Client: My target is bacterial uL29, a small, largely helical protein of the large ribosomal subunit, found near the exit of the tunnel that new protein chains leave through.
Target sequence: MKANELRALDDAQLREKLAEYKVELFNLRFQKATGKLTNTARPRLVKKEIARILTILRERELAQAELG
The binder is a nanobody, a single antibody domain that binds mainly through three loops, CDR1 to CDR3.
Starting nanobody: QVQLVESGGGSVQAGGSLRLSCAASGSTSRIGFTGWYRQAPGKQRELVAAIWSDGLTGYADFVKGRFTISRDNAKNTVYLQMNSLKPEDTAVYYCKAEDFDPFSDEDDIPYWGQGTQVTVSS

A model of the two together, with the target as the first chain:
């Protein structure tokens, strides 16, 4: 998912996406460990999506603290 | 640095049970993926079960519901409960932990324990 598509989501939607990507990453690492992983580039891409979501949530957290 | 110490191995009759422990010490706050692997003589090391820091679990097909992986976060310890053991489960069992840093471009570095022997006699 592109970064601008992620920024259109609210915090609850982002946390849902984060959970989905963590499940995908776990499954990919399990597939790699059992020798069944075919798309060897996918784990790095999923890891990057997780990082993007965490960045957006952190930015929103900091913006909220400035208002408080 | 993370150190892993396995325990709970031993000898048991077929159909019996053992509980393995993998105690982690050191800088454990970033451990994401923890797995149990086994290696029988003359065979390659193979994944048995894995657990993610948020509680997701996975099992190799040969486990067929006989083993359960779990975590006690307060003790930084991962367990493998092995039931209905068969002679083919005889192996050295290794614990592996991987750090998880979603902001790093590098592969996560694995940490391995020294292993614990499980022997299942018929």
């Amino acid at each position: 998912m592109k970064a601008n598509e992620l920024r259109a989501l609210d915090d609850a939607q982002l946390r849902e996406k984060l959970a989905e990507y963590k499940v995908e990453l776990f499954n990919l690492r399990f597939q790699k460990a059992t020798g069944k992983l075919t798309n060897t580039a996918r784990p790095r891409l999923v890891k990057k999506e997780i990082a993007r979501i965490l960045t957006i949530l952190r930015e929103r957290e900091l913006a909220q603290a400035e208002l408080g | 640095q993370v150190q892993l110490v396995e325990s709970g191995g031993g000898s048991v009759q077929a159909g019996g049970s053992l509980r393995l422990s993998c105690a982690a010490s050191g800088s454990t706050s970033r451990i994401g993926f923890t797995g149990w692997y086994r290696q029988a003589p003359g065979k390659q090391r193979e994944l048995v079960a894995a657990i993610w820091s948020d509680g997701l679990t996975g099992y190799a097909d040969f486990v067929k519901g006989r083993f359960t992986i779990s975590r006690d976060n307060a003790k930084n310890t991962v367990y493998l409960q092995m039931n209905s053991l068969k002679p083919e489960d005889t192996a050295v069992y290794y614990c592996k932990a991987e750090d998880f840093d979603p902001f790093s471009d590098e592969d996560d570095i694995p940490y391995w324990g020294q292993g614990t022997q499980v022997t299942v006699s018929s």
What does its site look like?

Consultant: It spans two helices. The target's Leu25, Phe26 and Phe30 form one greasy patch, and its Ile50, Ala51 and Leu54 form another. Positive charges surround them: Lys22, Arg29 and Lys47. CDR1 and CDR2 cover the first patch, and CDR3 reaches the second. Residue numbers simply count along each chain. The structures and the effects of mutations are all computed from models and interface scores; none is measured.

Client: Start in CDR3, with Phe100Tyr.

Consultant: It is expected to make little difference, so the starting design remains the running best. Phe100 packs on the target's Leu25 and Ile50; Tyr100 keeps only Leu25. Tyrosine is still a large aromatic, which may be why so little changes.

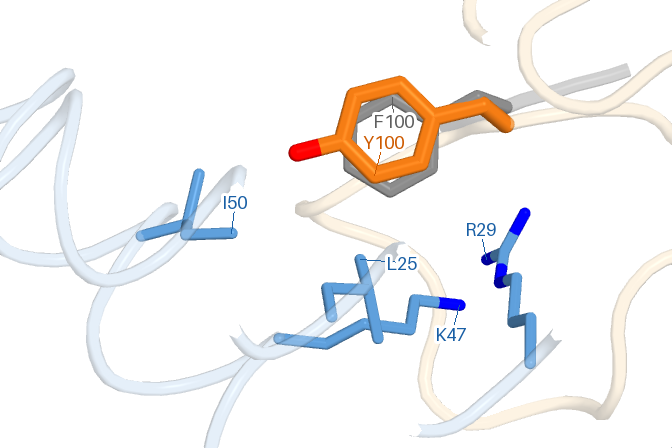
Phe100Tyr, with the old side chain gray, the new one orange, and the target's Leu25, Arg29, Lys47 and Ile50 blue. Dashes in these pictures mark polar contacts in a single prediction; the text follows the consensus of the predictions, so the two can differ.

Client: Two positions along, what about Pro102Val?

Consultant: This mutation is expected to hurt, and the running best stays. Pro102 packs on the target's Ile50, Ala51 and Leu54, whereas the Val102 mutant has no reliably modelled placement. Valine is greasy too, so proline's rigid shape may be what matters.

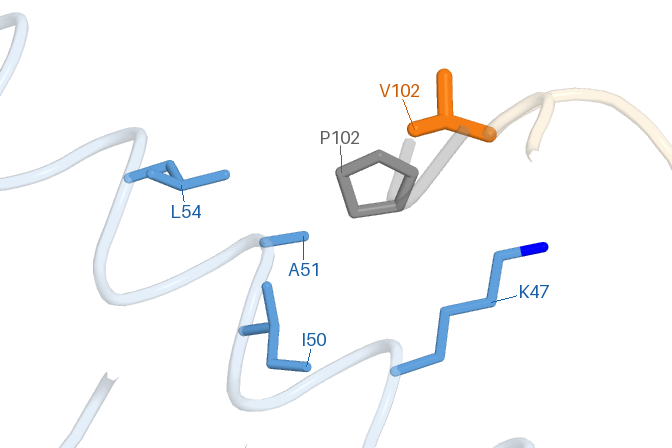
Pro102Val laid onto the earlier design's pose, with the target's Lys47, Ile50, Ala51 and Leu54.

Client: Now a double mutant, Phe33Leu in CDR1 with Gly58Tyr in CDR2.

Consultant: The modelled interaction gets weaker, so neither mutation is kept. Phe33 packs on the target's Phe26 and Arg29, and Gly58 lies at the edge of Phe26 and Phe30. The mutant's pose is too uncertain to read new contacts. Losing an aromatic ring and filling a glycine position could each contribute, but the pair cannot be separated.

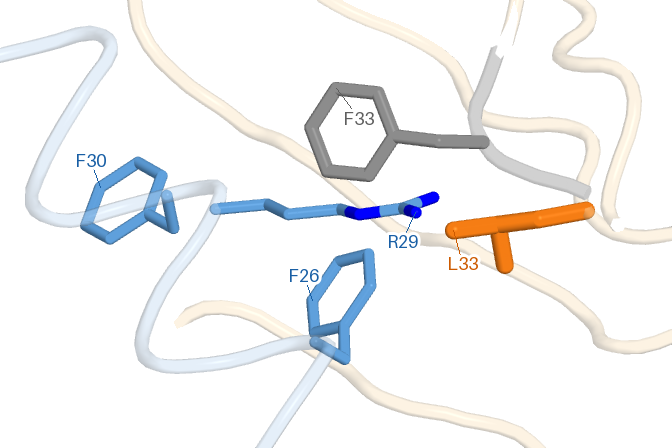
Phe33Leu beside the target's Phe26, Arg29 and Phe30.

Client: And Phe103Tyr/Ser104Tyr, in CDR3?

Consultant: No real change is predicted, and the running best stands. Phe103 packs on the target's Ala51 and Leu54; Tyr103 keeps Ala51, loses Leu54 and gains a hydrogen bond to Thr55. Residue 104 bonds to the target's Lys47 through its backbone, with serine or tyrosine. The gain at 103 may offset the loss.

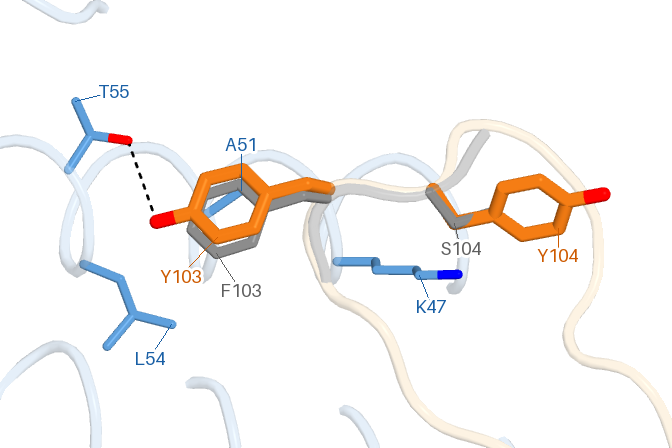
Phe103Tyr/Ser104Tyr near the target's Lys47, Ala51, Leu54 and Thr55.

Client: Next, four together: Asp54Lys/Leu56Arg in CDR2 and Asp101Asn/Ser104Leu in CDR3.

Consultant: That mutant is expected to hurt and is dropped. In the running best, Asp54 sits near the target's Lys22, Leu56 packs on Val23 and Phe26, and the backbones of Asp101 and Ser104 bond to Lys47. None of the replacements has a dependable modelled contact. Adding positive charge near Lys22 is a plausible problem, though the blame could lie with any of the four.

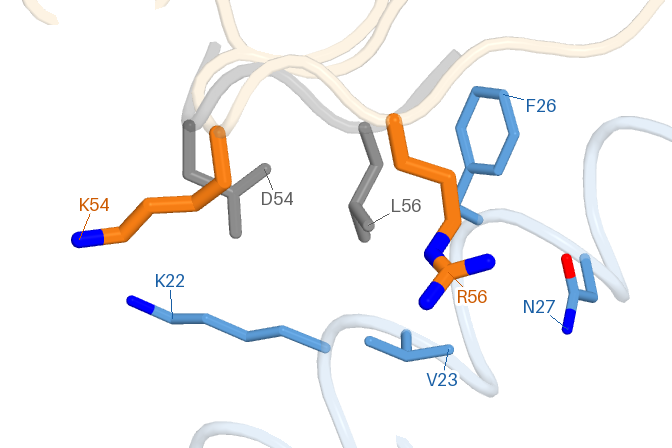
Asp54Lys/Leu56Arg around the target's Lys22, Val23, Phe26 and Asn27.

Client: Try Gly58Ser/Tyr59Trp in CDR2 plus Asp101Thr/Glu106Gln in CDR3.

Consultant: Again the modelled interaction weakens, and the running best is unchanged. Gly58 and Tyr59 make only marginal contact with the target's Phe30, Gly58 also nearing Phe26, while the backbones of Asp101 and Glu106 bond to Lys47. The mutant has no trustworthy pose, so its contacts cannot show which mutation matters.

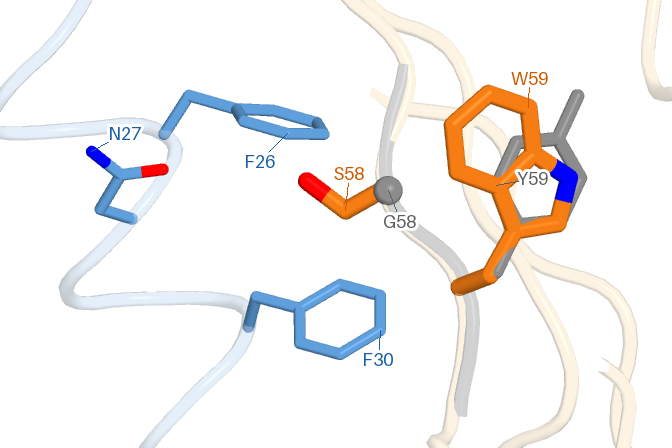
Gly58Ser/Tyr59Trp laid onto the earlier design's pose, with the target's Phe26, Asn27 and Phe30.

Client: What does Ser104Asp do alone?

Consultant: Almost nothing, by prediction, and it is not carried forward. Serine and aspartate both hold the target's Lys47 through the backbone. Since that bond does not depend on the side chain, the position may tolerate the swap.

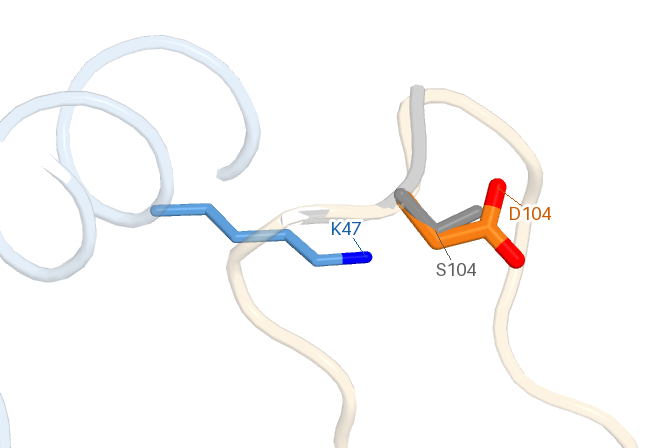
Ser104Asp beside the target's Lys47.

Client: Back to CDR2: Asp54Glu, one carbon longer with the same charge.

Consultant: This one is expected to help, and Glu54 joins the running best. The contacts do not explain why. Asp54 only grazes the target's Lys22, Glu54 shows no steady contact, and Trp52 even stops packing on Arg29.

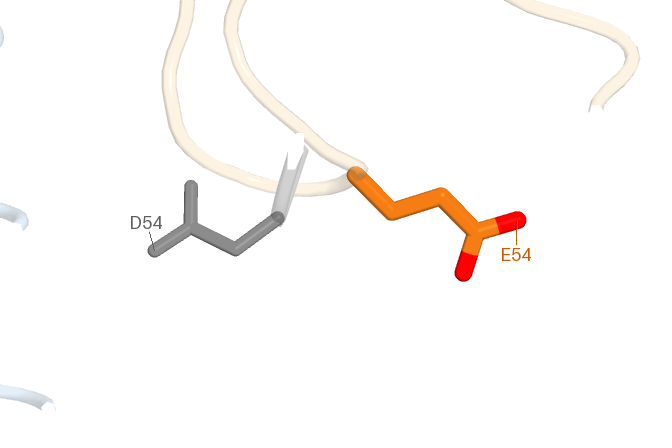
Asp54Glu, with the old binder laid onto the new pose and no target residue close enough to draw.

Client: On that Glu54 design, what about its CDR2 neighbour, Trp52Asn?

Consultant: It comes out level, so Trp52 stays. Trp52 packs on the target's Leu25 and Phe26, while the smaller Asn52 keeps only Phe26. Glu54 now packs on Lys22 and forms a salt bridge with it, but Glu98 loses its salt bridge with Arg29. These gains and losses may cancel out.

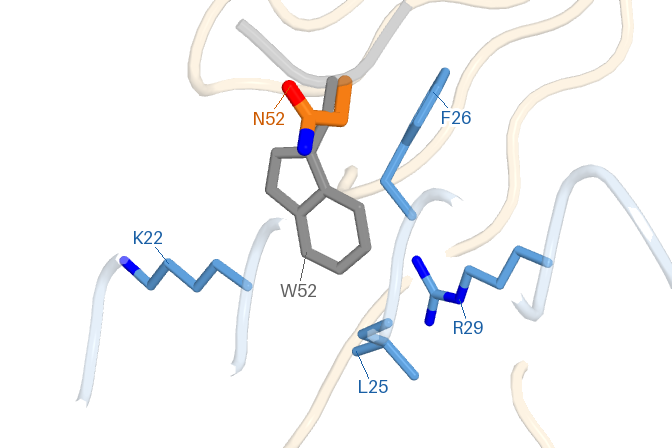
Trp52Asn among the target's Lys22, Leu25, Phe26 and Arg29.

Client: Could Gly58Leu, also in CDR2, add greasy contact?

Consultant: It does, yet it is expected to hurt badly, and Gly58 is retained. Glycine merely touches the target's Phe26 and Phe30; Leu58 packs on both, and Glu54 gains a salt bridge with Lys22. The contacts alone would suggest a gain, so perhaps the added bulk strains the loop or its surroundings.

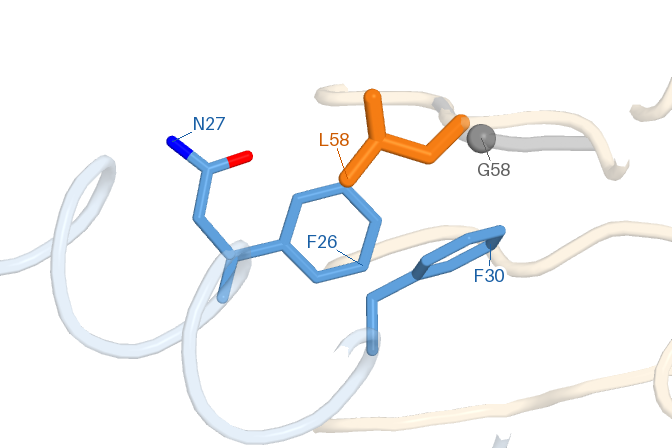
Gly58Leu near the target's Phe26, Asn27 and Phe30.

Client: Then Leu56Trp, a larger greasy side chain in the same loop?

Consultant: The modelled interaction gets weaker, and Leu56 is kept. Leucine packs on the target's Val23 and Phe26, and Trp56 adds Lys22. Glu54 also gains a salt bridge with Lys22, while Trp52 trades Leu25 for Arg29. More contact does not pay here, possibly because tryptophan is too large for the spot.

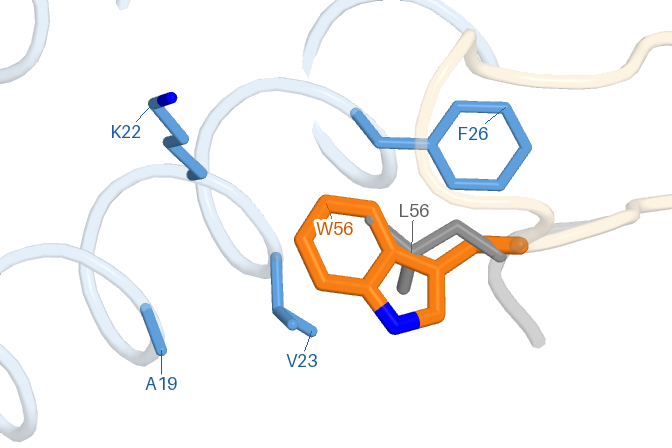
Leu56Trp with the target's Ala19, Lys22, Val23 and Phe26.

Client: In CDR3, consider Asp99Thr.

Consultant: The prediction barely moves, and Asp99 remains in the running best. Neither aspartate nor threonine has a steady contact with the target, which fits the flat result.

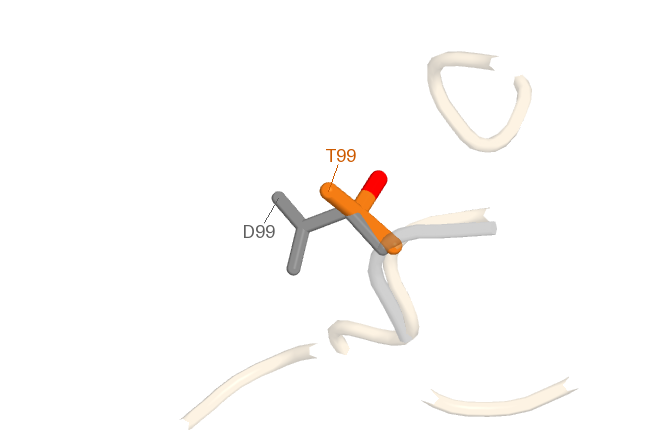
Asp99Thr, with no target residue close enough to draw.

Client: Phe33Tyr in CDR1, together with Asp105Glu in CDR3?

Consultant: Together they are expected to hurt, so neither is adopted. Phe33 packs on the target's Phe26, Arg29 and Phe30; Tyr33 loses Phe30. Asp105 has a backbone bond to Arg44, which Glu105 gives up for a glancing touch. Elsewhere, Trp52 swaps Leu25 for Arg29, and Phe100 leaves Lys47. Lost contacts may explain the drop, but not which mutation causes it.

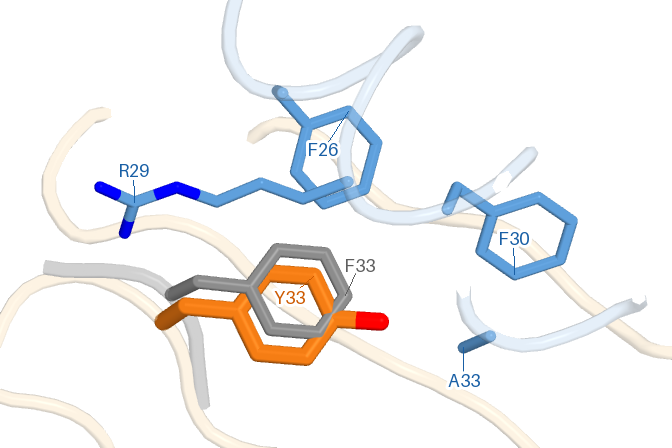
Phe33Tyr facing the target's Phe26, Arg29, Phe30 and Ala33.

Client: A bigger CDR3 change: Pro102Met/Phe103Gln/Ser104Asp/Glu106Asp.

Consultant: A large loss is predicted, and the running best holds. Pro102 and Phe103 pack on the target's Ala51 and Leu54, Pro102 also on Ile50, while residues 104 and 106 bond to Lys47 through their backbones. The mutant has no dependable pose. Swapping aromatic Phe103 for polar glutamine may contribute, but the four arrive together.

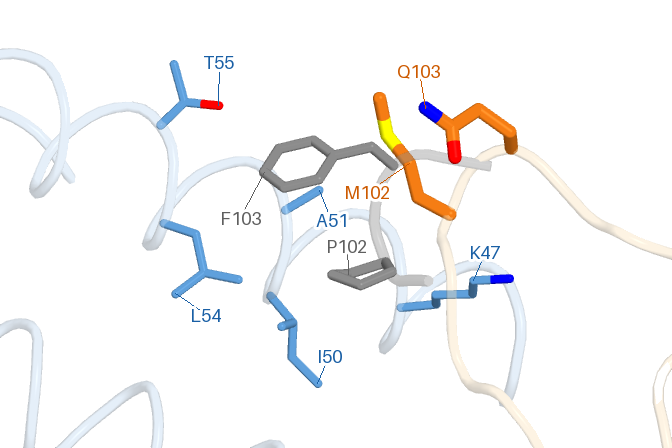
Pro102Met/Phe103Gln laid onto the earlier design's pose, with the target's Lys47, Ile50, Ala51, Leu54 and Thr55.

Client: Trp52Asn again, now with Pro110Asp late in CDR3.

Consultant: The pair is roughly neutral and is not kept. Asn52 holds the target's Phe26 but not Trp52's contact with Leu25, and Glu54 again packs on and pairs with Lys22. Residue 110 has no steady target contact as proline or aspartate, so the contacts give it no clear role.

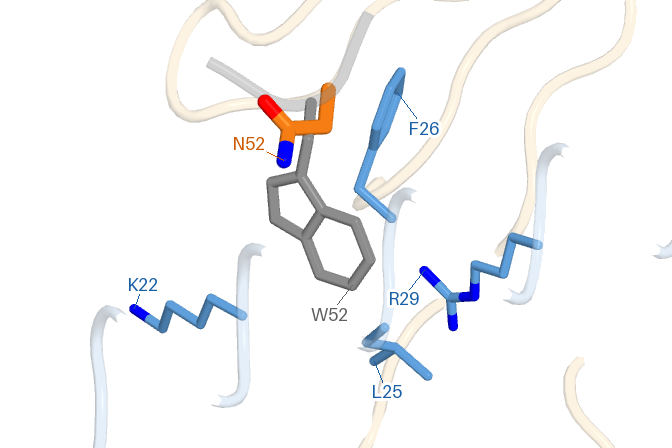
Trp52Asn, from the mutant with Pro110Asp, near the target's Lys22, Leu25, Phe26 and Arg29.

Client: And Trp52Asn with Asp99Thr?

Consultant: This combination is expected to help, and both mutations enter the running best. Asn52 gives up the target's Leu25 but keeps Phe26, and Glu54 packs on and pairs with Lys22. Thr99, unlike Asp99, makes a backbone bond to Arg29, as does Gly32 in CDR1. Those added polar contacts may account for the gain. Each mutation alone is neutral, so the credit belongs to the pair.

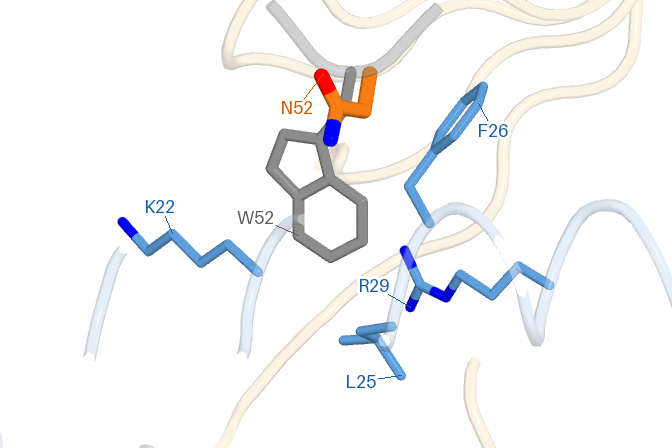
Trp52Asn, from the mutant with Asp99Thr, beside the target's Lys22, Leu25, Phe26 and Arg29.

Client: From that design, take Asn52Asp in CDR2 with Glu106Asp/Ile109Pro/Pro110Asp in CDR3.

Consultant: The modelled interaction gets stronger, and all four are carried forward. Asp52 still packs on the target's Phe26, as Asn52 does. Asp106 has a backbone bond to Lys47, where Glu106 barely reaches it. Residues 109 and 110 have no steady contact before or after. Several contacts disappear: Ala50 with Phe26, Pro102 with Ile50, and Asp108 with Arg29. The contacts therefore do not clearly explain the gain, and no single mutation can claim it.

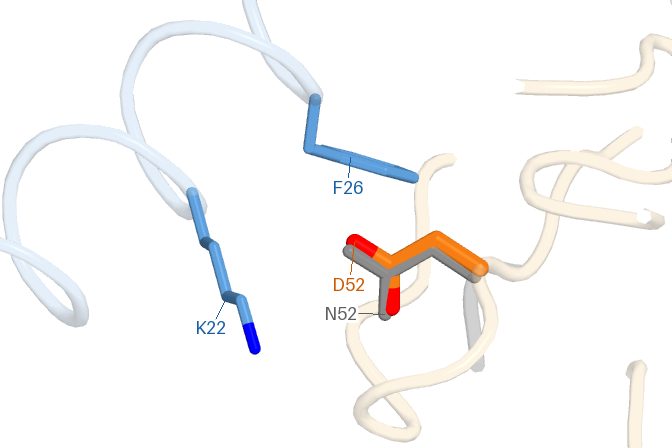
Asn52Asp with the target's Lys22 and Phe26.

Client: Now Phe100Asp in CDR3, placing a negative charge near Arg29.

Consultant: It is expected to hurt, so Phe100 stays. Phenylalanine packs on the target's Leu25, Arg29, Lys47 and Ile50. Asp100 does gain a salt bridge with Arg29, but keeps packing only there. Pro102 regains Ile50, while Gly32 and Glu98 lose their bonds to Arg29 and Ser104 loses Lys47. One new charge pair probably cannot repay that much lost contact.

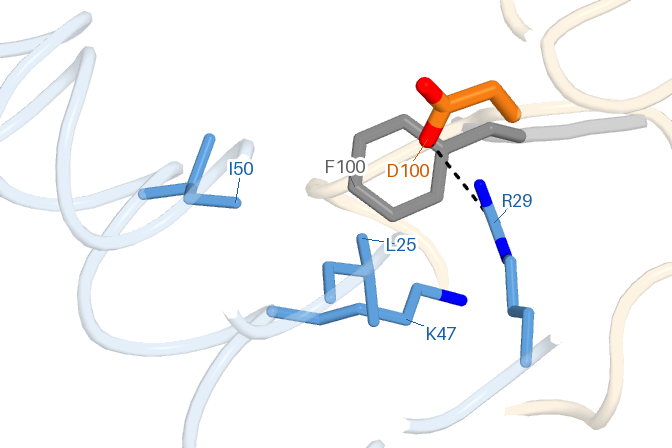
Phe100Asp among the target's Leu25, Arg29, Lys47 and Ile50.

Client: Does Asp106 need its charge? Try Asp106Asn.

Consultant: Apparently not: the prediction stays level, and Asp106 remains. Both residues bond to the target's Lys47 through the backbone, which may be why losing the side chain's charge matters little.

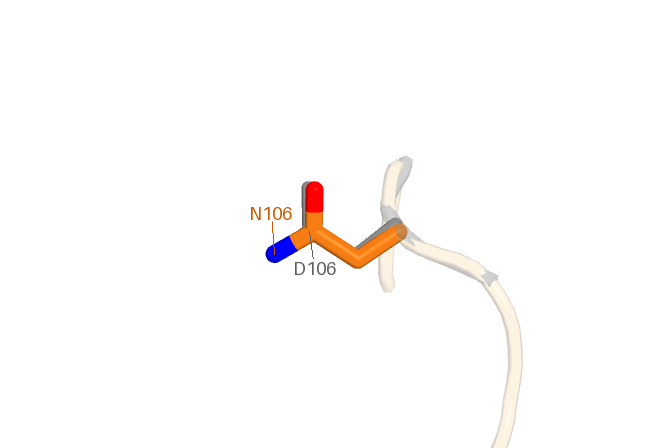
Asp106Asn, with no target residue close enough to draw.

Client: So which design finishes on top?

Consultant: The one carrying Trp52Asp/Asp54Glu/Asp99Thr/Glu106Asp/Ile109Pro/Pro110Asp relative to the start. Its modelled interaction is far stronger than the starting design's, though whether it truly binds is unknown.
Final nanobody: QVQLVESGGGSVQAGGSLRLSCAASGSTSRIGFTGWYRQAPGKQRELVAAIDSEGLTGYADFVKGRFTISRDNAKNTVYLQMNSLKPEDTAVYYCKAETFDPFSDDDDPDYWGQGTQVTVSS

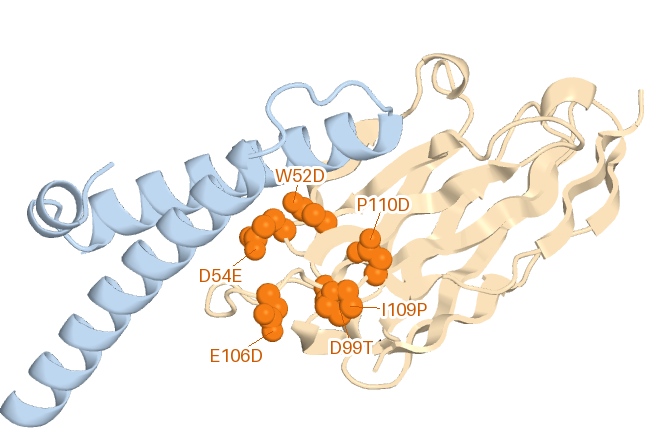
The whole final complex, with the target pale blue, the binder pale orange, and side chains that differ from the start as orange spheres.

Client: What does this target want from a binder?

Consultant: The predictions favor greasy contact on both patches, framed by negative charge and backbone bonds. At 100, keep a large aromatic: tyrosine matches phenylalanine, while aspartate hurts. Pro102 looks hard to replace, since valine alone hurts. An aromatic also seems to suit 103, and phenylalanine 33, though those positions are tested only alongside other mutations.

In CDR2, leucine suits 56 better than tryptophan, and 58 favors glycine, with leucine costing a great deal. Position 52 need not be tryptophan; small polar or acidic residues appear in the improved combinations. Glutamate is preferred to aspartate at 54, and in later models it pairs with the target's Lys22.

Glu98 and Asp108 pair with the target's Arg29 and Lys47 in the final model, but neither is ever varied, so their value is inferred. Residues 101, 104 and 106 hold Lys47 through the backbone, and 104 and 106 tolerate some side-chain changes.

Avoid bulk at 58, and do not trade the aromatic at 100 for a charge. Be wary of positive charge near Lys22, though that warning rests on one four-mutation design. Above all, don't judge a mutation by contacts gained: Gly58Leu and Leu56Trp both add them, and both are expected to hurt.